A tryptophan on a helix stands out in this site, a large aromatic ring amid mostly charged and polar neighbours. The target is a regulator of competence-specific genes from Bradyrhizobium, possibly a single domain of it, and the binder is a nanobody, numbered sequentially along its chain. All structures and binding effects described here are computed, not observed.

Target sequence: MNREFLIDLFADFGPVAIRKMFSGYGISADGVNFALALRAGLFFRADEVTIPDFEAEGSKPFQYATRAKTVVVNSYWELPARLFDDSEELSQWARAALAAAQRAKVKKRPKLKKAAKKVAKKPPANKRTIKKAVRRVGKGA

Starting nanobody: QVQLQESGGGLVQAGGSLRLSCAVSGITFSDAILYWYRQAPGKQRELVAIIFISGMETYADSAKGRFTISRDNTKNTVYLQMDNLKPEDTAVYYCNARYQGNRYWGQGTQVTVSS

In silico complex, binder last:
Amino acid sequence: MNREFLIDLFADFGPVAIRKMFSGYGISADGVNFALALRAGLFFRADEVTIPDFEAEGSKPFQYATRAKTVVVNSYWELPARLFDDSEELSQWARAALAAAQRAKVKKRPKLKKAAKKVAKKPPANKRTIKKAVRRVGKGA
Amino acid sequence: QVQLQESGGGLVQAGGSLRLSCAVSGITFSDAILYWYRQAPGKQRELVAIIFISGMETYADSAKGRFTISRDNTKNTVYLQMDNLKPEDTAVYYCNARYQGNRYWGQGTQVTVSS
Repeated sequence: MNREFLIDLFADFGPVAIRKMFSGYGISADGVNFALALRAGLFFRADEVTIPDFEAEGSKPFQYATRAKTVVVNSYWELPARLFDDSEELSQWARAALAAAQRAKVKKRPKLKKAAKKVAKKPPANKRTIKKAVRRVGKGA
Repeated sequence: QVQLQESGGGLVQAGGSLRLSCAVSGITFSDAILYWYRQAPGKQRELVAIIFISGMETYADSAKGRFTISRDNTKNTVYLQMDNLKPEDTAVYYCNARYQGNRYWGQGTQVTVSS
């Protein structure tokens, strides 16, 4: 799969950004990575909400072999092959994949409101250079 | 053995509303992806909406903001609420299910929107 093919494939979904990677292409919309175009196929971001849809199609997660084991990347599942010929439905699956990627992004980021509240009230007064210097002085380097 | 039966079509004035239903039997309904398609005379069938197994809804551009797909897993039924109908919405509407790698179609229900 090349860049021009991928742009055409997502034409009904809307504009995508395509980034070349060592193993293929990363595909993003609204600054969020939602698909991978690899030698093994086209894989959409998935999570516990969307994985059942891929299973209903008989799709599998991306996986690769290492010397020690087979690694399964459960966050990316293969796009059903039939959708390459159905851009209308592919667009809807892409929207679901973007939503899954957005949910994953929210889960990974600490909540700003909670962090700001706790940190601001417990004064890093205890994080002052004096306390760190006491630790170093205690060791005598 | 798998059956999909649409109902709720009919004649409606522009700006009006209809609710389509599709009763499904012969599969585990909660494990199926449900679709609405439509086909106007002389045109290709087009996707209207999908409701995924999770209940996530997606819509074709022509349906956004006017149509709502929903599912009731206790009644094995998928719905399409169509509001602010326009003459270009005139078509036969088909429900469709994807289940265990197979696709199943209903017989369709006619929706006619008069100006």

That tryptophan is the target's Trp93, which lies with Asp53 and Ala96 against the binder's CDR1 and CDR2. Nearby, the target's Glu88, Gln92 and Arg95 meet CDR2 and the framework, while its Glu57 and Glu89 pair with CDR3 arginines. Each design is compared with its parent, the best design up to that point.

## S54P

The binder's Ser54, in CDR2, rests against the target's Val49. With proline there, predicted affinity falls sharply, and the complex cannot be placed reliably. Proline removes a backbone NH and restricts the chain, which may distort the loop.

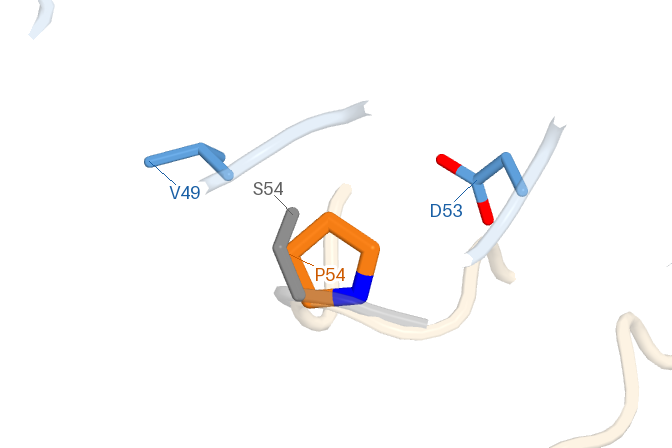
S54P near the target's Val49 and Asp53, with the old side chain gray, the new one orange and target residues blue. These views use one predicted model apiece and draw its polar contacts as dashes; the text goes by what most predictions agree on, which may be fewer bonds.

## M56R

Met56 of CDR2 lies against the target's Ala96. Swapping it for arginine brings a steep fall in predicted affinity. No dependable binding arrangement emerges, possibly because an alanine's methyl group offers nothing to offset burying a charge.

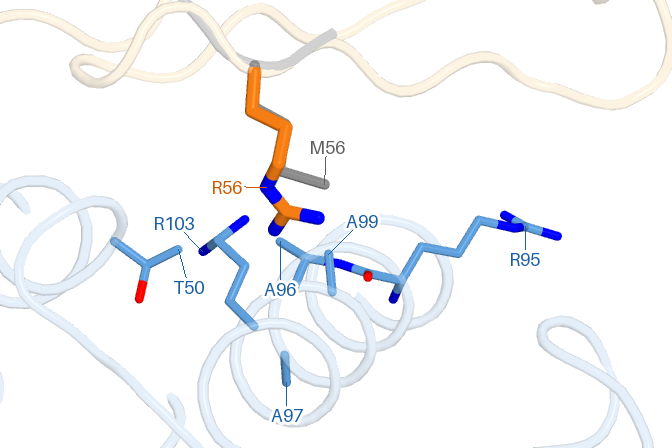
M56R overlaid on the parent's pose, near the target's Arg95, Ala96 and Arg103.

## F52M

This edit puts methionine in place of CDR2's Phe52, whose ring contacts the target's Asp53, Trp93 and Ala96. Predicted affinity falls a long way, and the nanobody's position becomes uncertain. Methionine is hydrophobic too, so the missing feature is probably the broad, rigid, nonpolar ring.

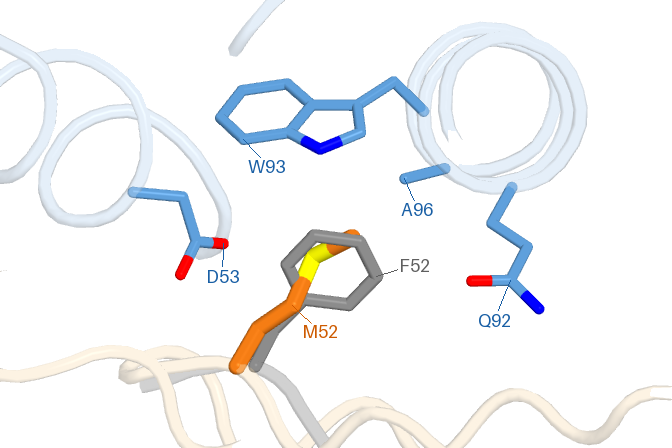
F52M beside the target's Asp53, Trp93 and Ala96.

## F52H

Histidine now replaces the same phenylalanine against the target's Asp53, Trp93 and Ala96. The result is a large fall in predicted affinity, with no trustworthy pose. Histidine is aromatic but smaller and more polar, which suggests that ring shape and hydrophobicity are needed together.

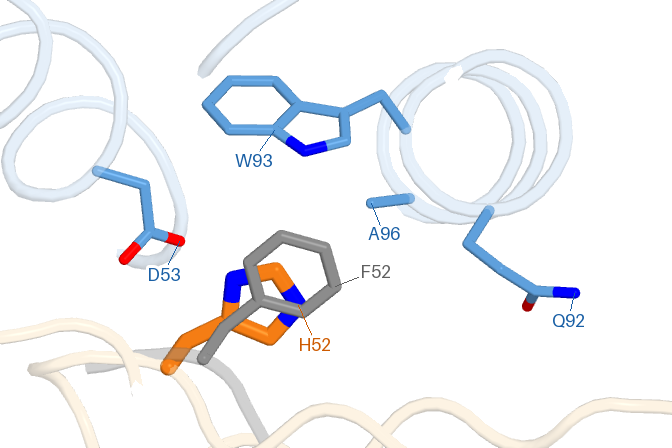
F52H with the target's Asp53, Gln92, Trp93 and Ala96.

## S54Y

The binder's Ser54, in contact with the target's Val49, becomes tyrosine. Predicted affinity rises sharply, and this design becomes the parent. Tyr54 keeps the Val49 contact and also reaches the target's Pro52. Its ring likely covers nonpolar surface that serine is too short to reach, without constraining the backbone as proline does.

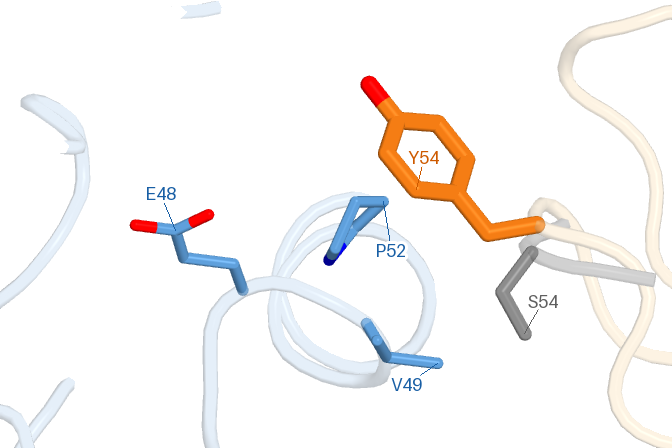
S54Y next to the target's Glu48, Val49 and Pro52.

## G101R

In the new parent, Gly101 of CDR3 only grazes the target's Ala56. Arginine at this position makes predicted affinity rise, and the edit is carried forward with S54Y. Arg101 lies along the target's Glu57. No salt bridge is modelled, so the gain plausibly comes from added contact and a general attraction to the acidic surface.

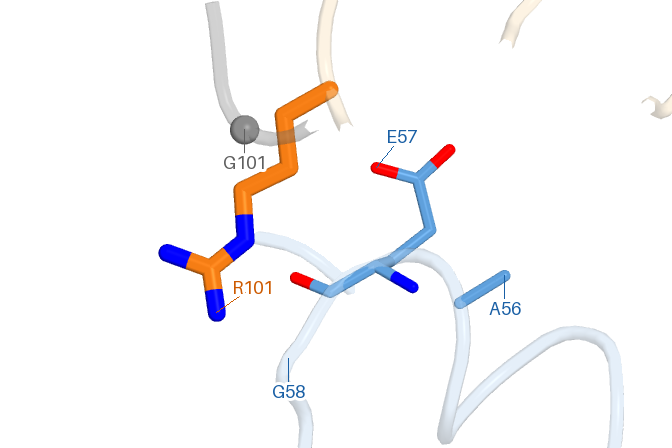
G101R by the target's Ala56, Glu57 and Gly58.

## Y54W

Tryptophan replaces the binder's Tyr54, which in this parent touches the target's Val49 and Pro52, plus Pro123 and Lys127 in its lysine-rich tail. Predicted affinity falls steeply. The complex has no reliable arrangement, perhaps because the fused rings are too wide for a space that accommodates tyrosine.

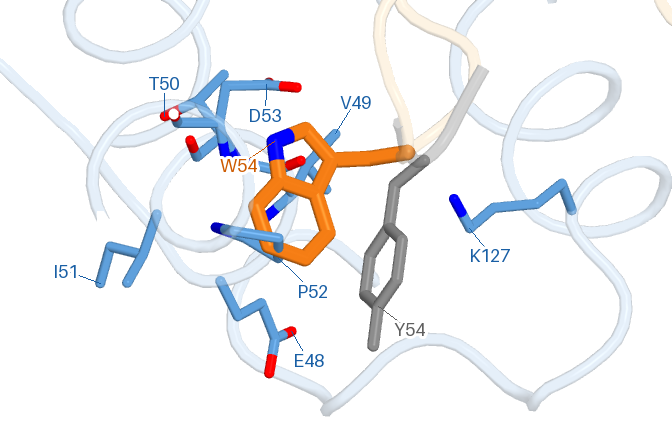
Y54W superimposed on the parent's pose, with the target's Val49, Pro52 and Lys127.

## I53G

Ile53 of CDR2 sits against the target's Pro52 and Asp53, with a backbone hydrogen bond to the latter. On changing it to glycine, predicted affinity falls far below the parent's, and the docking is uncertain. Glycine could still form that bond, but it removes the side chain and probably loosens the loop.

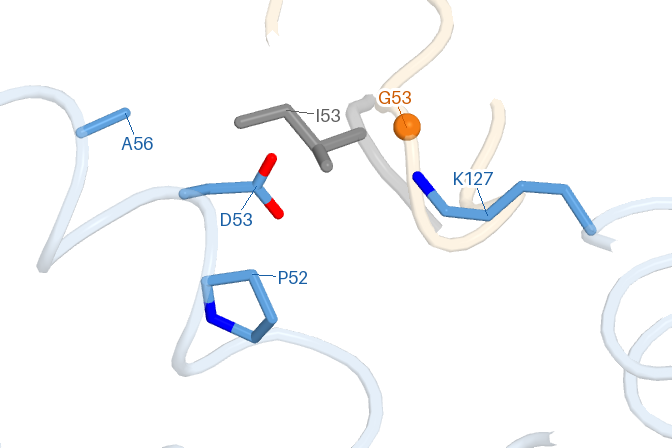
I53G laid onto the parent's pose, near the target's Pro52, Asp53 and Ala56.

## Y54P

Proline takes the place of the binder's Tyr54, which contacts the target's Val49, Pro52, Pro123 and Lys127. A large fall in predicted affinity follows, without a credible pose. As with S54P, backbone strain is a likely cause, here compounded by losing the tyrosine ring.

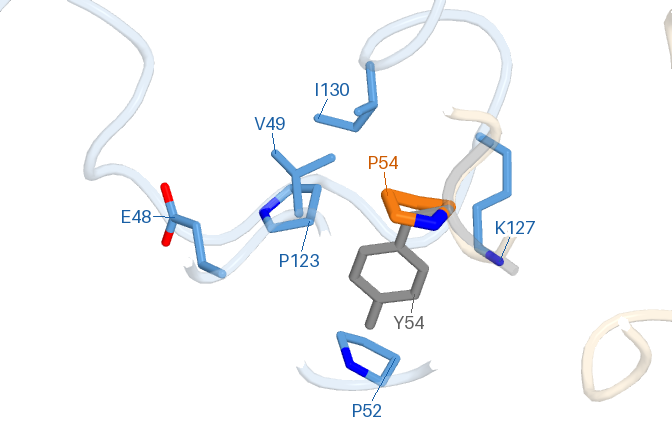
Y54P overlaid on the parent's pose, among the target's Val49, Pro52, Pro123 and Lys127.

## Y59Q

Tyr59, at the end of CDR2, makes a backbone hydrogen bond with the target's Gln92. With glutamine substituted, predicted affinity falls. The nanobody shifts, its Gln59 only brushes Gln92, and the backbone hydrogen bond from its Leu47 to the target's Glu88 disappears. The tyrosine side chain may therefore help hold the neighbouring backbone in position.

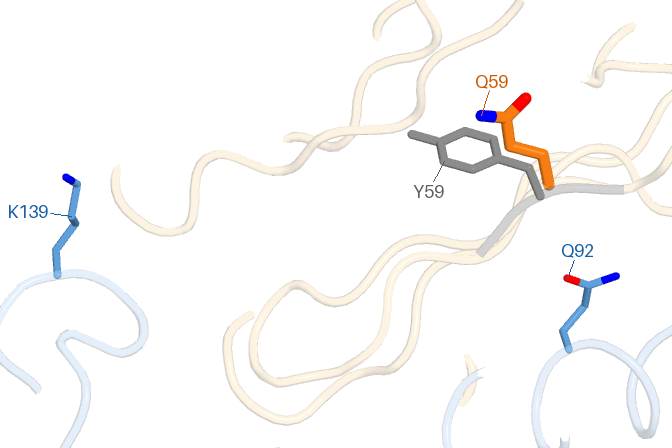
Y59Q with the target's Gln92 and Lys139.

## I33N

Ile33 of CDR1, which contacts the target's Asp53 and Trp93, becomes asparagine. Predicted affinity falls heavily, and no convincing complex is found. The two side chains are similar in size, so a polar amide is probably a poor substitute for hydrocarbon against the tryptophan.

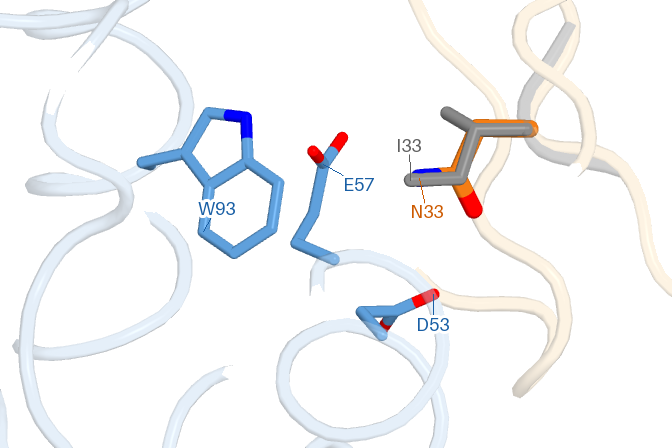
I33N placed on the parent's pose, beside the target's Asp53, Glu57 and Trp93.

## T58I

CDR2's Thr58 leans on the target's Gln92 and hydrogen-bonds to it. Isoleucine here produces a sharp fall in predicted affinity and leaves the pose unresolved. It keeps threonine's branching but trades the hydroxyl for a bulkier nonpolar group, likely depriving Gln92 of a partner.

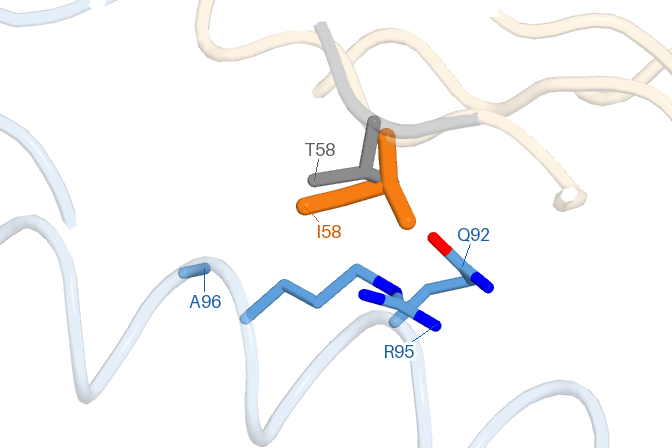
T58I overlaid on the parent's pose, with the target's Gln92, Arg95 and Ala96.

## E57W

The binder's own Glu57, in CDR2, touches Lys131 in the target's tail and is changed to tryptophan. Predicted affinity falls steeply, with no well-defined pose. That peripheral contact does little to explain so large an effect, though losing a negative charge near the basic tail could contribute.

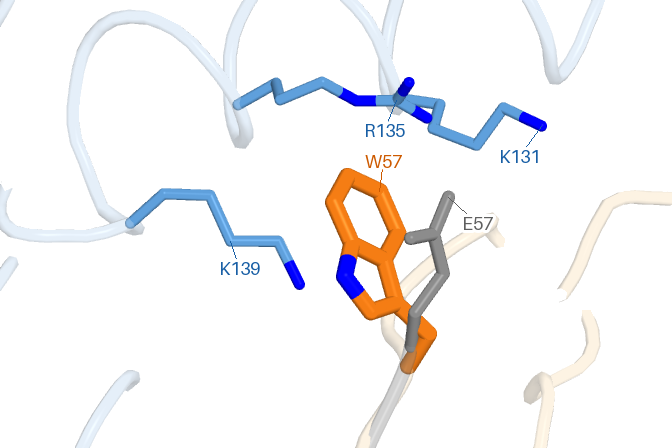
E57W superimposed on the parent's pose, near the target's Lys131, Arg135 and Lys139.

## M56V

Valine replaces the binder's Met56, which in this parent reaches the target's Ala96 and Ala99. Predicted affinity rises, and the design becomes the parent. Val56 retains only the Ala96 contact, while the binder's Thr58 now touches Ala96 as well. A compact nonpolar side chain may let the loop settle closer to the helix.

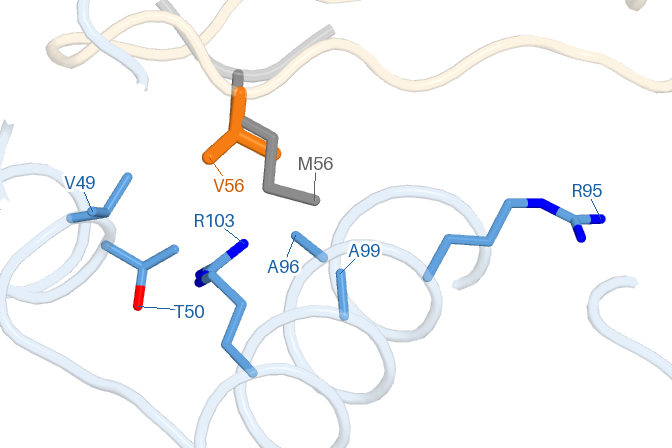
M56V facing the target's Ala96, Ala99 and Arg103.

## V56D

The binder's Val56, against the target's Ala96, is exchanged for aspartate. There is a large fall in predicted affinity, and the nanobody cannot be positioned with confidence. Since arginine also fares poorly here, this spot seems to disfavor charge of either sign.

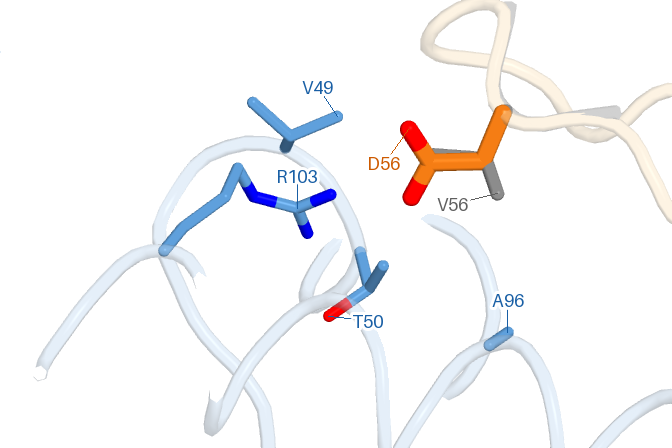
V56D laid onto the parent's pose, near the target's Val49, Ala96 and Arg103.

## F52H on the current parent

Histidine is tried at position 52 with S54Y, G101R and M56V present, the binder's Phe52 still contacting the target's Asp53, Trp93 and Ala96. Predicted affinity falls sharply, and the pose is again unreliable. The gains elsewhere apparently cannot compensate for losing the phenyl ring.

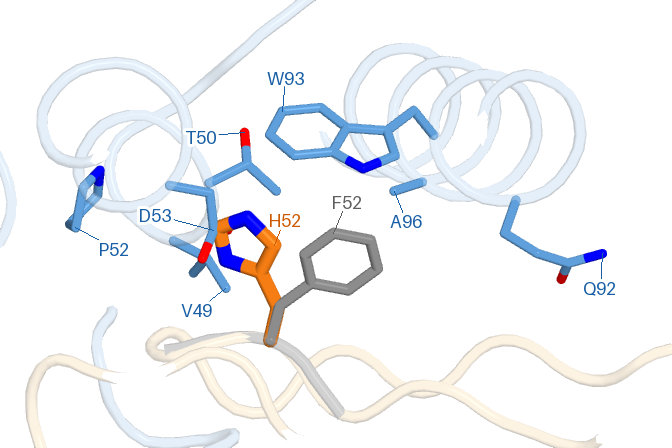
F52H overlaid on the parent's pose, with the target's Asp53, Trp93 and Ala96.

## What the predictions favor

The best design carries S54Y, M56V and G101R. Its predicted affinity is far above that of the starting nanobody, and its interface is modelled with confidence.

Final nanobody: QVQLQESGGGLVQAGGSLRLSCAVSGITFSDAILYWYRQAPGKQRELVAIIFIYGVETYADSAKGRFTISRDNTKNTVYLQMDNLKPEDTAVYYCNARYQRNRYWGQGTQVTVSS

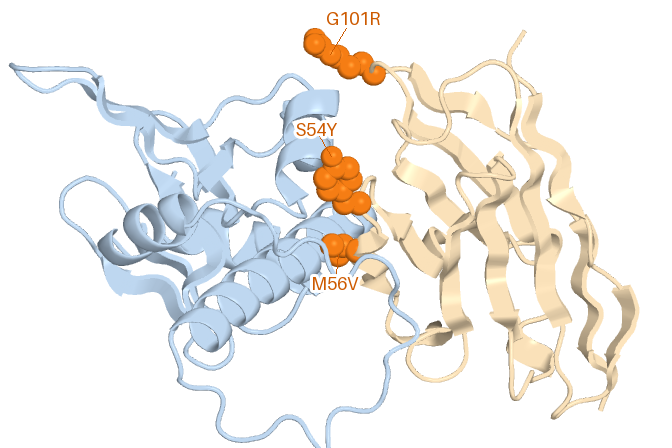
The whole final complex, with the target pale blue, the binder pale orange and the side chains changed from the start as orange spheres.

CDR2 carries much of the interface, helped by CDR1. The predictions favor a hydrophobic core, with the binder's Ile33 and Phe52 against the target's Trp93 and its Ile53 against the target's Pro52 and Asp53. Beside that core, they favor tyrosine at binder position 54 to cover the target's Val49 and Pro52, and a small nonpolar residue at 56 against its Ala96.

The surrounding contacts are more polar. The binder's Thr58 and the backbone of its Tyr59 hydrogen-bond to the target's Gln92, and Arg101 suits the surface at the target's Glu57. Salt bridges from the binder's Asp61, Arg98 and Arg103 to the target's Arg95, Glu57 and Glu89, respectively, are present in both the starting and final designs, although no edit tests them.

On the binder, the predictions argue against polar residues at 33 or 52, methionine at 52, glycine at 53, proline or tryptophan at 54, and charge at 56. They also favor keeping Glu57, Thr58 and Tyr59 over the replacements tried.